# Mutating a minibinder against phosphoribosylglycinamide formyltransferase 1

The surface this binder covers joins the two ends of the target sequence: a hydrophobic patch near the N-terminus and a helical stretch near the C-terminus, with charged side chains among them. The target is phosphoribosylglycinamide formyltransferase 1 from a Pelagibacterales bacterium, possibly just one domain of it.

Target sequence: MRILSKEFIKKCKFKIINIHPSLLPKYKGLNTHERAIQAGDKYAGSTVHYVTAKLDSGKKILQTKVKIFKSDNPNTLAKRVLKAEHQIYPKAVDIVCKKII

The binder has 86 residues and three helices.

Starting binder: QSLREKVTDAMSLVLFQMLVRAEKAKNASSKFYKALYERDVIILRKIFRRWIRKARKLGFSKKEVKEIVKEARKDAKEYFEELESQ

Backbone model:
Amino acid sequence: MRILSKEFIKKCKFKIINIHPSLLPKYKGLNTHERAIQAGDKYAGSTVHYVTAKLDSGKKILQTKVKIFKSDNPNTLAKRVLKAEHQIYPKAVDIVCKKII
Amino acid sequence: QSLREKVTDAMSLVLFQMLVRAEKAKNASSKFYKALYERDVIILRKIFRRWIRKARKLGFSKKEVKEIVKEARKDAKEYFEELESQ
């Protein structure tokens, strides 16, 4: 489980961001790709968001949509989503830093 | 919050995220995944260097920048230790 304690979040003087492999608020928690495939979704994706003590619930910064193919299994979808995540992750960090100023 | 404090927070954030992605690269299960995380580190390092230049123009000393780096490394270590305890 990737839940950070309230103490750690409060200790950090900068806002922590995370990337979650779903189109939040859909599929908080684990096994996102399996859940999206089983639901018959046309799209999966990934969301960069601020971290709070509540799992996968902070304000969204950036999202990327990734098509689900009929031939996908969770592993093939995960690989495609991960590739898309790397397109937005450094950009999201840059956005947050510019907002601090 | 002062401008110096804001610049410190921005540098800490970028460096923390860079260190997190570097650790993911180190632990990646395949050459493909490793390369994706390493690309993130390269981009984030460029962003971090931009913030160092801004800090130095605002009068931050080399020692002050080193201390920010030291604190971010400590934060990253604690982050991974917290994840391991779950």

All structures and binding outcomes here are computer predictions, with nothing measured. Each mutant is made from, and compared with, the baseline, meaning the best design so far. Residues belong to the binder unless marked as the target's.

## L36S + D40G + Y79M

L36 touches target L82, both L36 and D40 hydrogen-bond to target H86, and Y79 lies against target L4 and F8. What does L36S + D40G + Y79M do?

Result: Predicted binding is about the same, and the baseline stays. Positions 36 and 40 lose target H86, while M79 reaches target F8, K11, C12 and F14. Losses and gains may cancel.

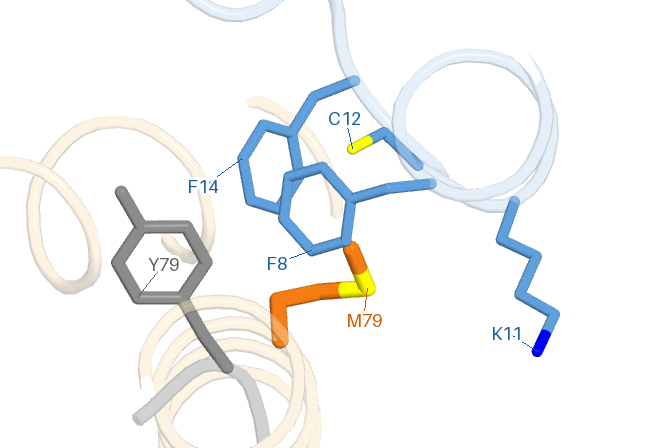
Y79M beside target F8, K11, C12 and F14, with the old side chain gray, the new one orange and target residues blue. Dashes in these pictures mark polar contacts in a single prediction; the text follows the consensus of the predictions, so the two can differ.

## K24A

K24, in helix 1, has no steady contact with the target. Does trimming it to alanine matter?

Result: The mutation is predicted to weaken binding greatly. A24 makes no steady contact either, and the small contact changes elsewhere do not explain the drop.

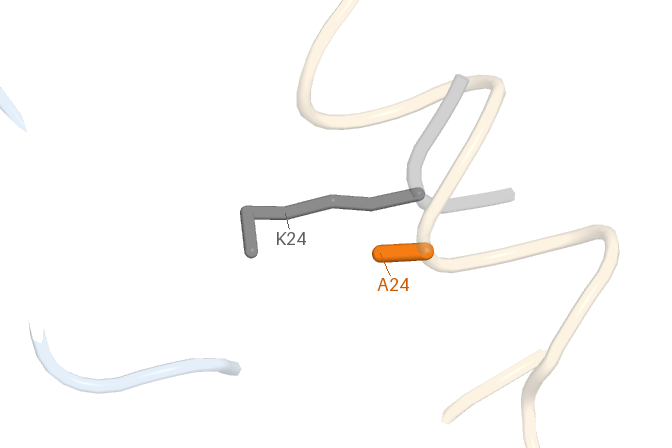
K24A, with no target residue near enough to draw.

## R21Y

R21, in helix 1, rests against target Y89. How does a tyrosine fare there?

Result: Predicted binding hardly moves, and the arginine stays. Y21 also meets target Y89, suggesting that either side chain can supply this packing in the starting design.

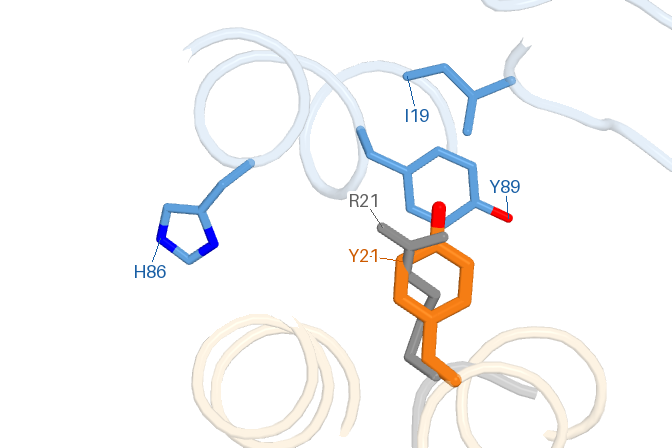
R21Y with target I19, H86 and Y89.

## Q86I

The terminal Q86 hydrogen-bonds to the backbone of target I3. What if it becomes isoleucine?

Result: Binding is expected to stay much the same, so the baseline holds. I86 gives up the bond and touches target F8, apparently an even trade.

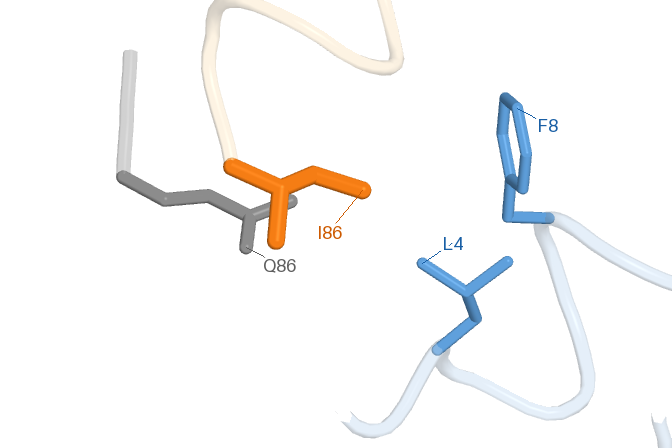
Q86I with target L4 and F8.

## L13Y + F32A + D40I

L13 sits against target F14, V96 and C97, F32 touches target K79, and D40 hydrogen-bonds to target H86. What follows from L13Y + F32A + D40I?

Result: Much weaker binding is predicted, and the pose shifts. Y13 spreads over a wider patch, including target F8 and I100, A32 loses contact, and I40 moves to target Y89. The bulky tyrosine may displace the binder, though no mutation is isolated.

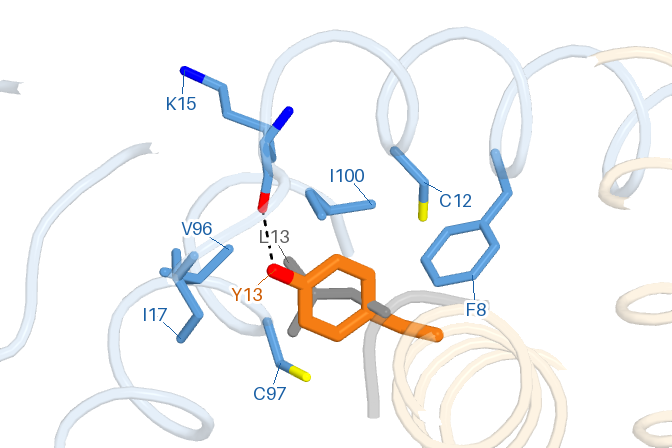
L13Y with target F8, C12, K15, I17, V96, C97 and I100.

## E82F

E82, in helix 3, hydrogen-bonds to target S5 and touches target F8. What happens with phenylalanine?

Result: The prediction is essentially unchanged, and E82 is retained. F82 keeps target F8 but loses the bonds, so these may be dispensable or offset by the ring's packing.

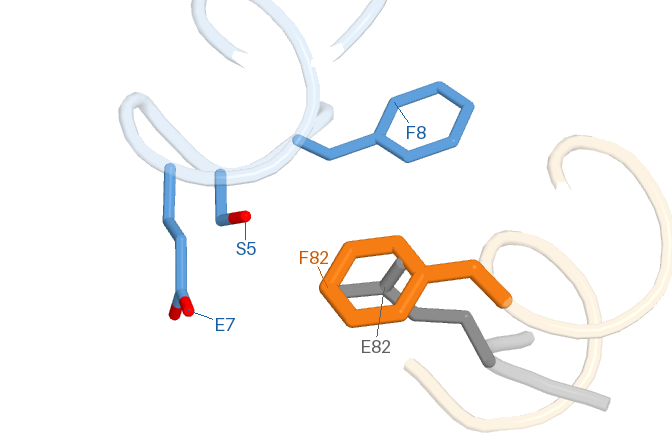
E82F with target S5, E7 and F8.

## R21F + L44K

R21 touches target Y89, and L44, in helix 2, covers target P90 and V93. How does R21F + L44K compare?

Result: The pair is predicted to weaken binding sharply, and the binder cannot be placed reliably. Since position 21 tolerates tyrosine in this baseline, the likelier cause is the charge of K44 facing a nonpolar patch.

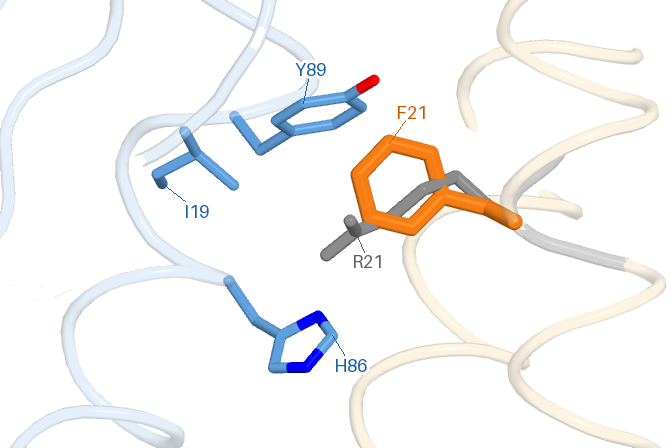
R21F overlaid on the baseline pose, with target I19, H86 and Y89.

## A10E + I47M + R50A

A10 touches target C97, while I47 leans on target D94 and R50 forms a salt bridge with it. What comes of A10E + I47M + R50A?

Result: Predicted binding weakens greatly, leaving no dependable pose. Removing the bridge, or forcing a charge into alanine's small space, could be responsible, but the three effects cannot be separated.

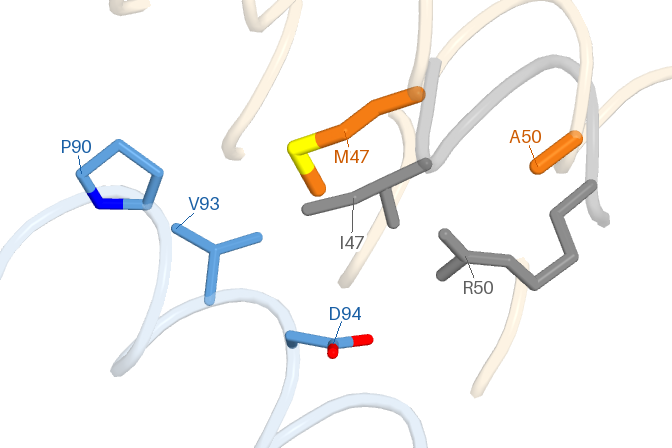
I47M + R50A overlaid on the baseline pose, with target P90, V93 and D94.

## K24R + Q86M

K24 has no steady partner on the target, and Q86 bonds to the backbone of target I3. What does K24R + Q86M change?

Result: Binding is predicted to be far weaker, with the binder's placement uncertain. Position 24 is the stronger suspect, given K24A and Q86I, but no contacts explain why.

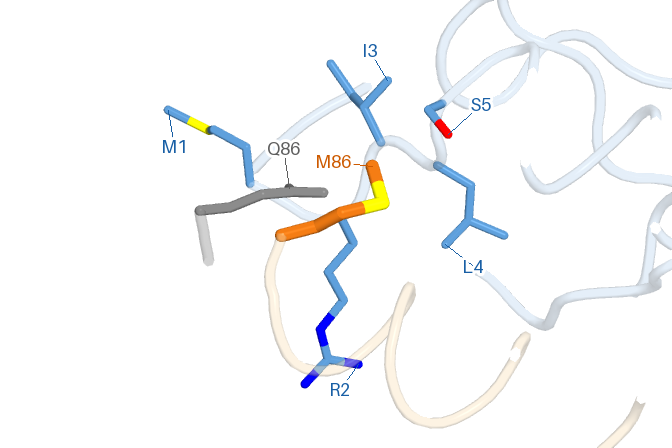
Q86M overlaid on the baseline pose, with target M1, R2, I3, L4 and S5.

## Y79M + L83Y

In helix 3, Y79 touches target L4 and F8, and L83 touches only target L4. What is the effect of Y79M + L83Y?

Result: The pair is predicted to strengthen binding and becomes the baseline. M79 fits against target F8, C12 and F14. Y83 spans target M1, R2, L4 and F8 and hydrogen-bonds to that arginine, which also gains a salt bridge from binder E23. Flexible methionine plausibly suits the hydrophobic patch and tyrosine its polar edge, though neither is tested alone.

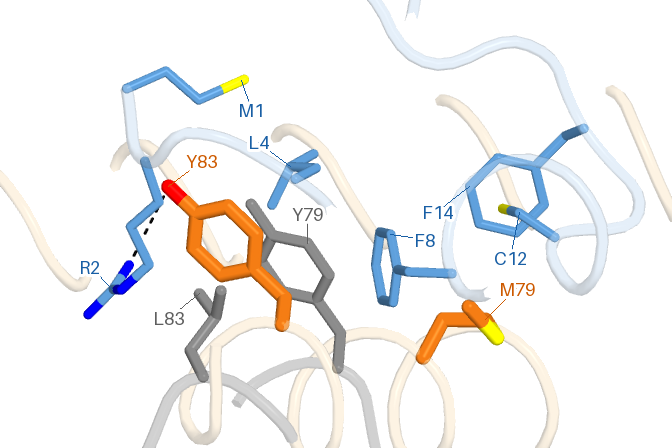
Y79M + L83Y with target M1, R2, L4, F8, C12 and F14.

## M79F + Y83D + Q86M

M79 and Y83 cover the target's N-terminal patch, and Q86 now meets target L4, S5 and F8. How does M79F + Y83D + Q86M fare?

Result: A large loss of binding is predicted. F79 keeps methionine's partners, but M86 touches only target F8. D83 takes over the salt bridge to target R2 from E23 and loses the ring's packing. A charge pair may be a poor substitute for that broad cover.

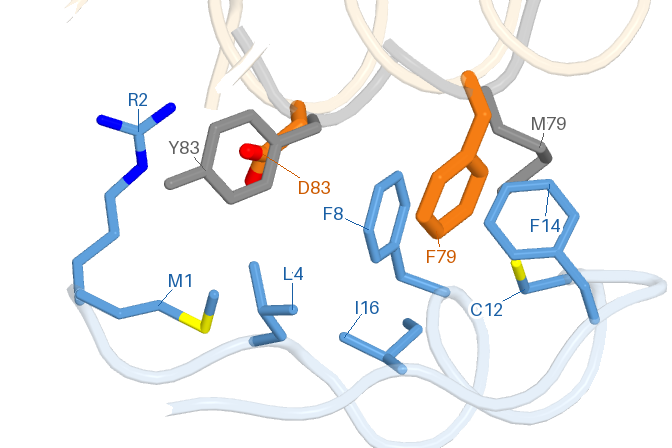
M79F + Y83D with target M1, R2, L4, F8, C12, F14 and I16.

## R21Y with M79 and Y83

R21 still rests on target Y89. What does R21Y do in this baseline?

Result: Here it is predicted to weaken binding. Y21 keeps target Y89, but L13, Q17 and L44 lose target C97, V93 and P90 respectively. The ring may unsettle nearby packing, so a neutral mutation need not stay neutral in another background.

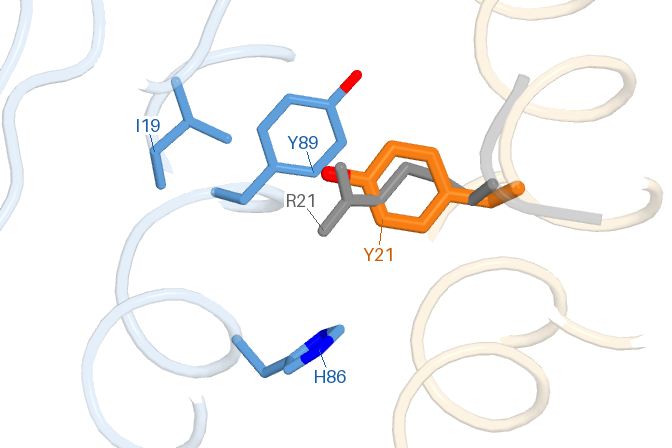
R21Y with target I19, H86 and Y89.

## S12L + D40Q + M79P

S12 and M79 both touch target F14, and D40 hydrogen-bonds to target H86. What happens with S12L + D40Q + M79P?

Result: Modelled binding weakens sharply and the binder shifts. L12 and Q40 merely graze the target, P79 has no steady contact, and L13 and F16 lose target F14. Proline, lacking a backbone amide hydrogen, may distort helix 3, though the other mutations could contribute.

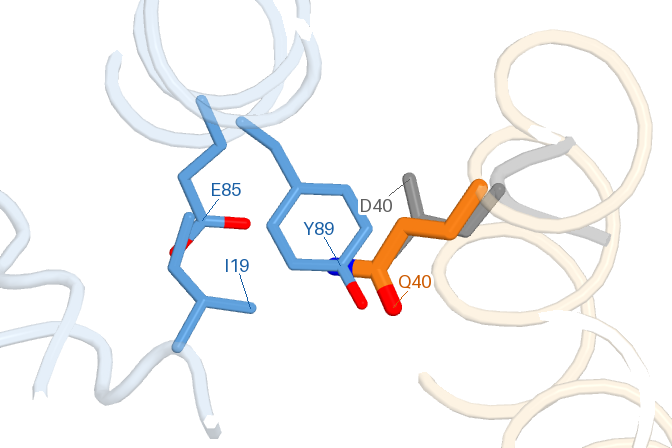
D40Q with target I19, E85 and Y89.

## D9F + Y33W

D9, in helix 1, touches target K13, and Y33, in helix 2, touches target K79 and L82. What does D9F + Y33W bring?

Result: It is predicted to weaken binding greatly. W33 keeps the same partners and F9 reaches target C12, K15 and I100, but S12, L13 and F16 all lose target F14. The new ring at position 9 may pry helix 1 off that residue.

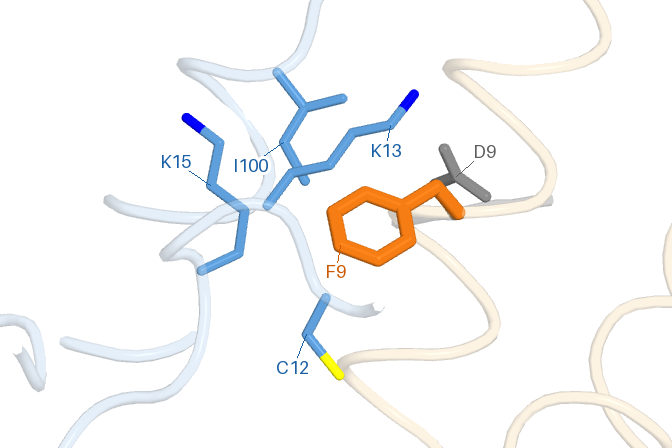
D9F with target C12, K13, K15 and I100.

## E82P

E82 now touches target F8 and forms a salt bridge with target K11. What if it becomes proline?

Result: Weaker binding is predicted. P82 keeps target F8 and gains a backbone hydrogen bond to target R2, but both its own salt bridge and that of E23 disappear. As phenylalanine is tolerated here in the starting design, strain on the helix may matter more than the lost charge.

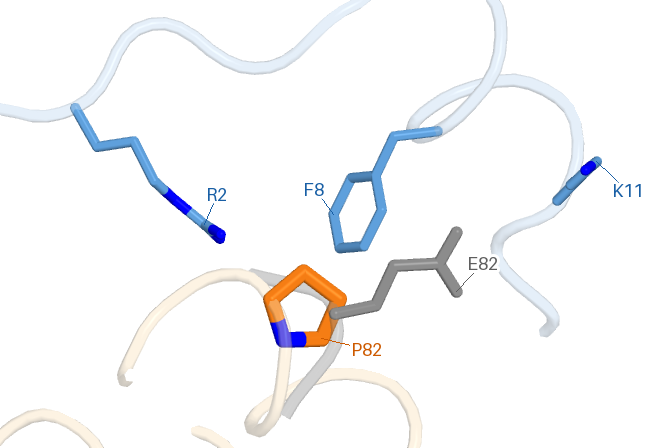
E82P with target R2, F8 and K11.

## F32E

F32, in helix 2, lies against target K79 and K83. How does glutamate compare?

Result: F32E is predicted to strengthen binding and joins the baseline. E32 forms salt bridges with both lysines, whose positive charges probably favor a carboxylate over a nonpolar ring.

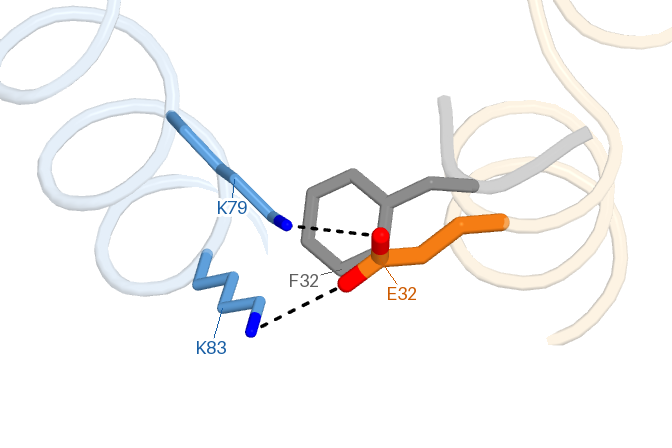
F32E with target K79 and K83.

## D9N + I47V + W51V

D9 only brushes target K13, F14 and I100. In helix 2, I47 touches target P90 and D94, and W51 touches target C97 and I101. What does D9N + I47V + W51V do?

Result: Predicted binding strengthens, and all three are carried forward. N9 hydrogen-bonds to the backbone of target K13 and touches target F14, while V47 and V51 keep target D94 and C97 respectively. V7 and A10 gain target I101, although E32 loses its bridge to target K79 and L13 sheds some packing. Asparagine can donate a hydrogen bond that aspartate cannot, and the smaller valines may let helix 1 settle closer, but the credit cannot be divided.

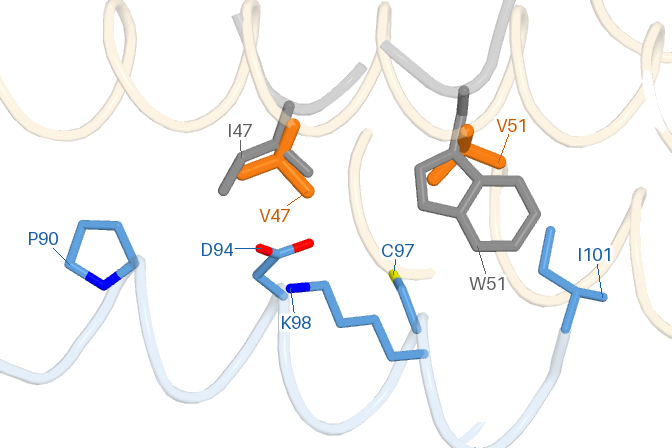
W51V + I47V with target P90, D94, C97, K98 and I101.

## S12G + E82L

S12 touches target F14, while E82 meets target F8 and pairs with target K11. What follows from S12G + E82L?

Result: No appreciable change in binding is predicted, and the baseline stands. G12 just grazes target F14, L82 lies against target E7 and F8, and Y83 loses its hydrogen bond to target R2. New packing may compensate for the lost polar contacts.

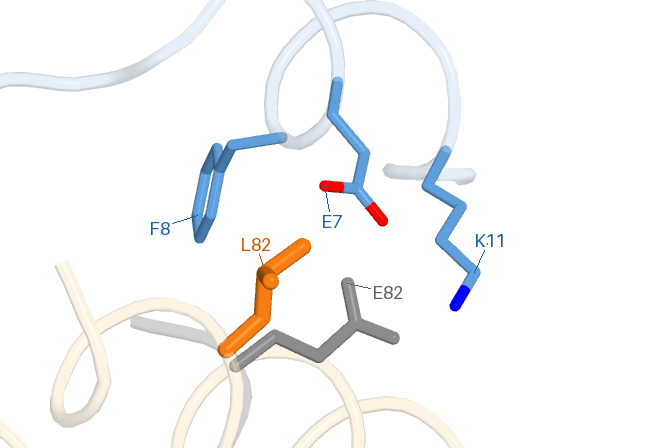
E82L with target E7, F8 and K11.

## D9N + F32E + I47V + W51V + Y79M + L83Y

The best design overall carries these six mutations and is predicted to bind far more strongly than the starting binder.

Final binder: QSLREKVTNAMSLVLFQMLVRAEKAKNASSKEYKALYERDVIILRKVFRRVIRKARKLGFSKKEVKEIVKEARKDAKEMFEEYESQ

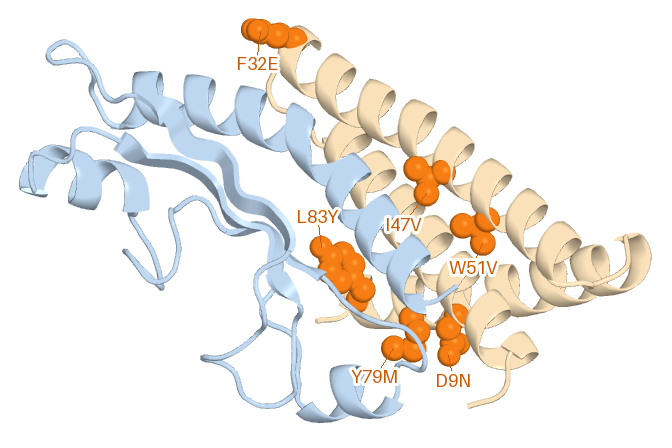
The final complex, with the target pale blue, the binder pale orange and side chains that differ from the start as orange spheres.

## What does this target want from a binder?

The predictions favor broad, mostly nonpolar cover of target F8 and F14, supplied by L13, F16 and M79, with a tyrosine at position 83 extending it to target R2 and L4. Along the target's C-terminal helix, the favored design keeps aliphatic side chains at 43, 44, 47 and 51, the last two small, and a small A10 nearby.

Polar side chains are favored where they have a matching partner, most clearly glutamate at 32 beside target K79 and K83. The best design also pairs N9 with the backbone of target K13, Q17 with target Y89, D40 with target H86, and R50 with target D94. Positions 82 and 86 tolerate some hydrophobic replacements without predicted gain.

The predictions argue against proline in helix 3, tyrosine at 21 once M79 and Y83 are present, and replacing K24, whose role is unexplained. Less certainly, because the mutations come in groups, they disfavor bulky side chains at 9, 12 and 13, charges at 10 and 44, losing R50, and exchanging the ring at 83 for aspartate.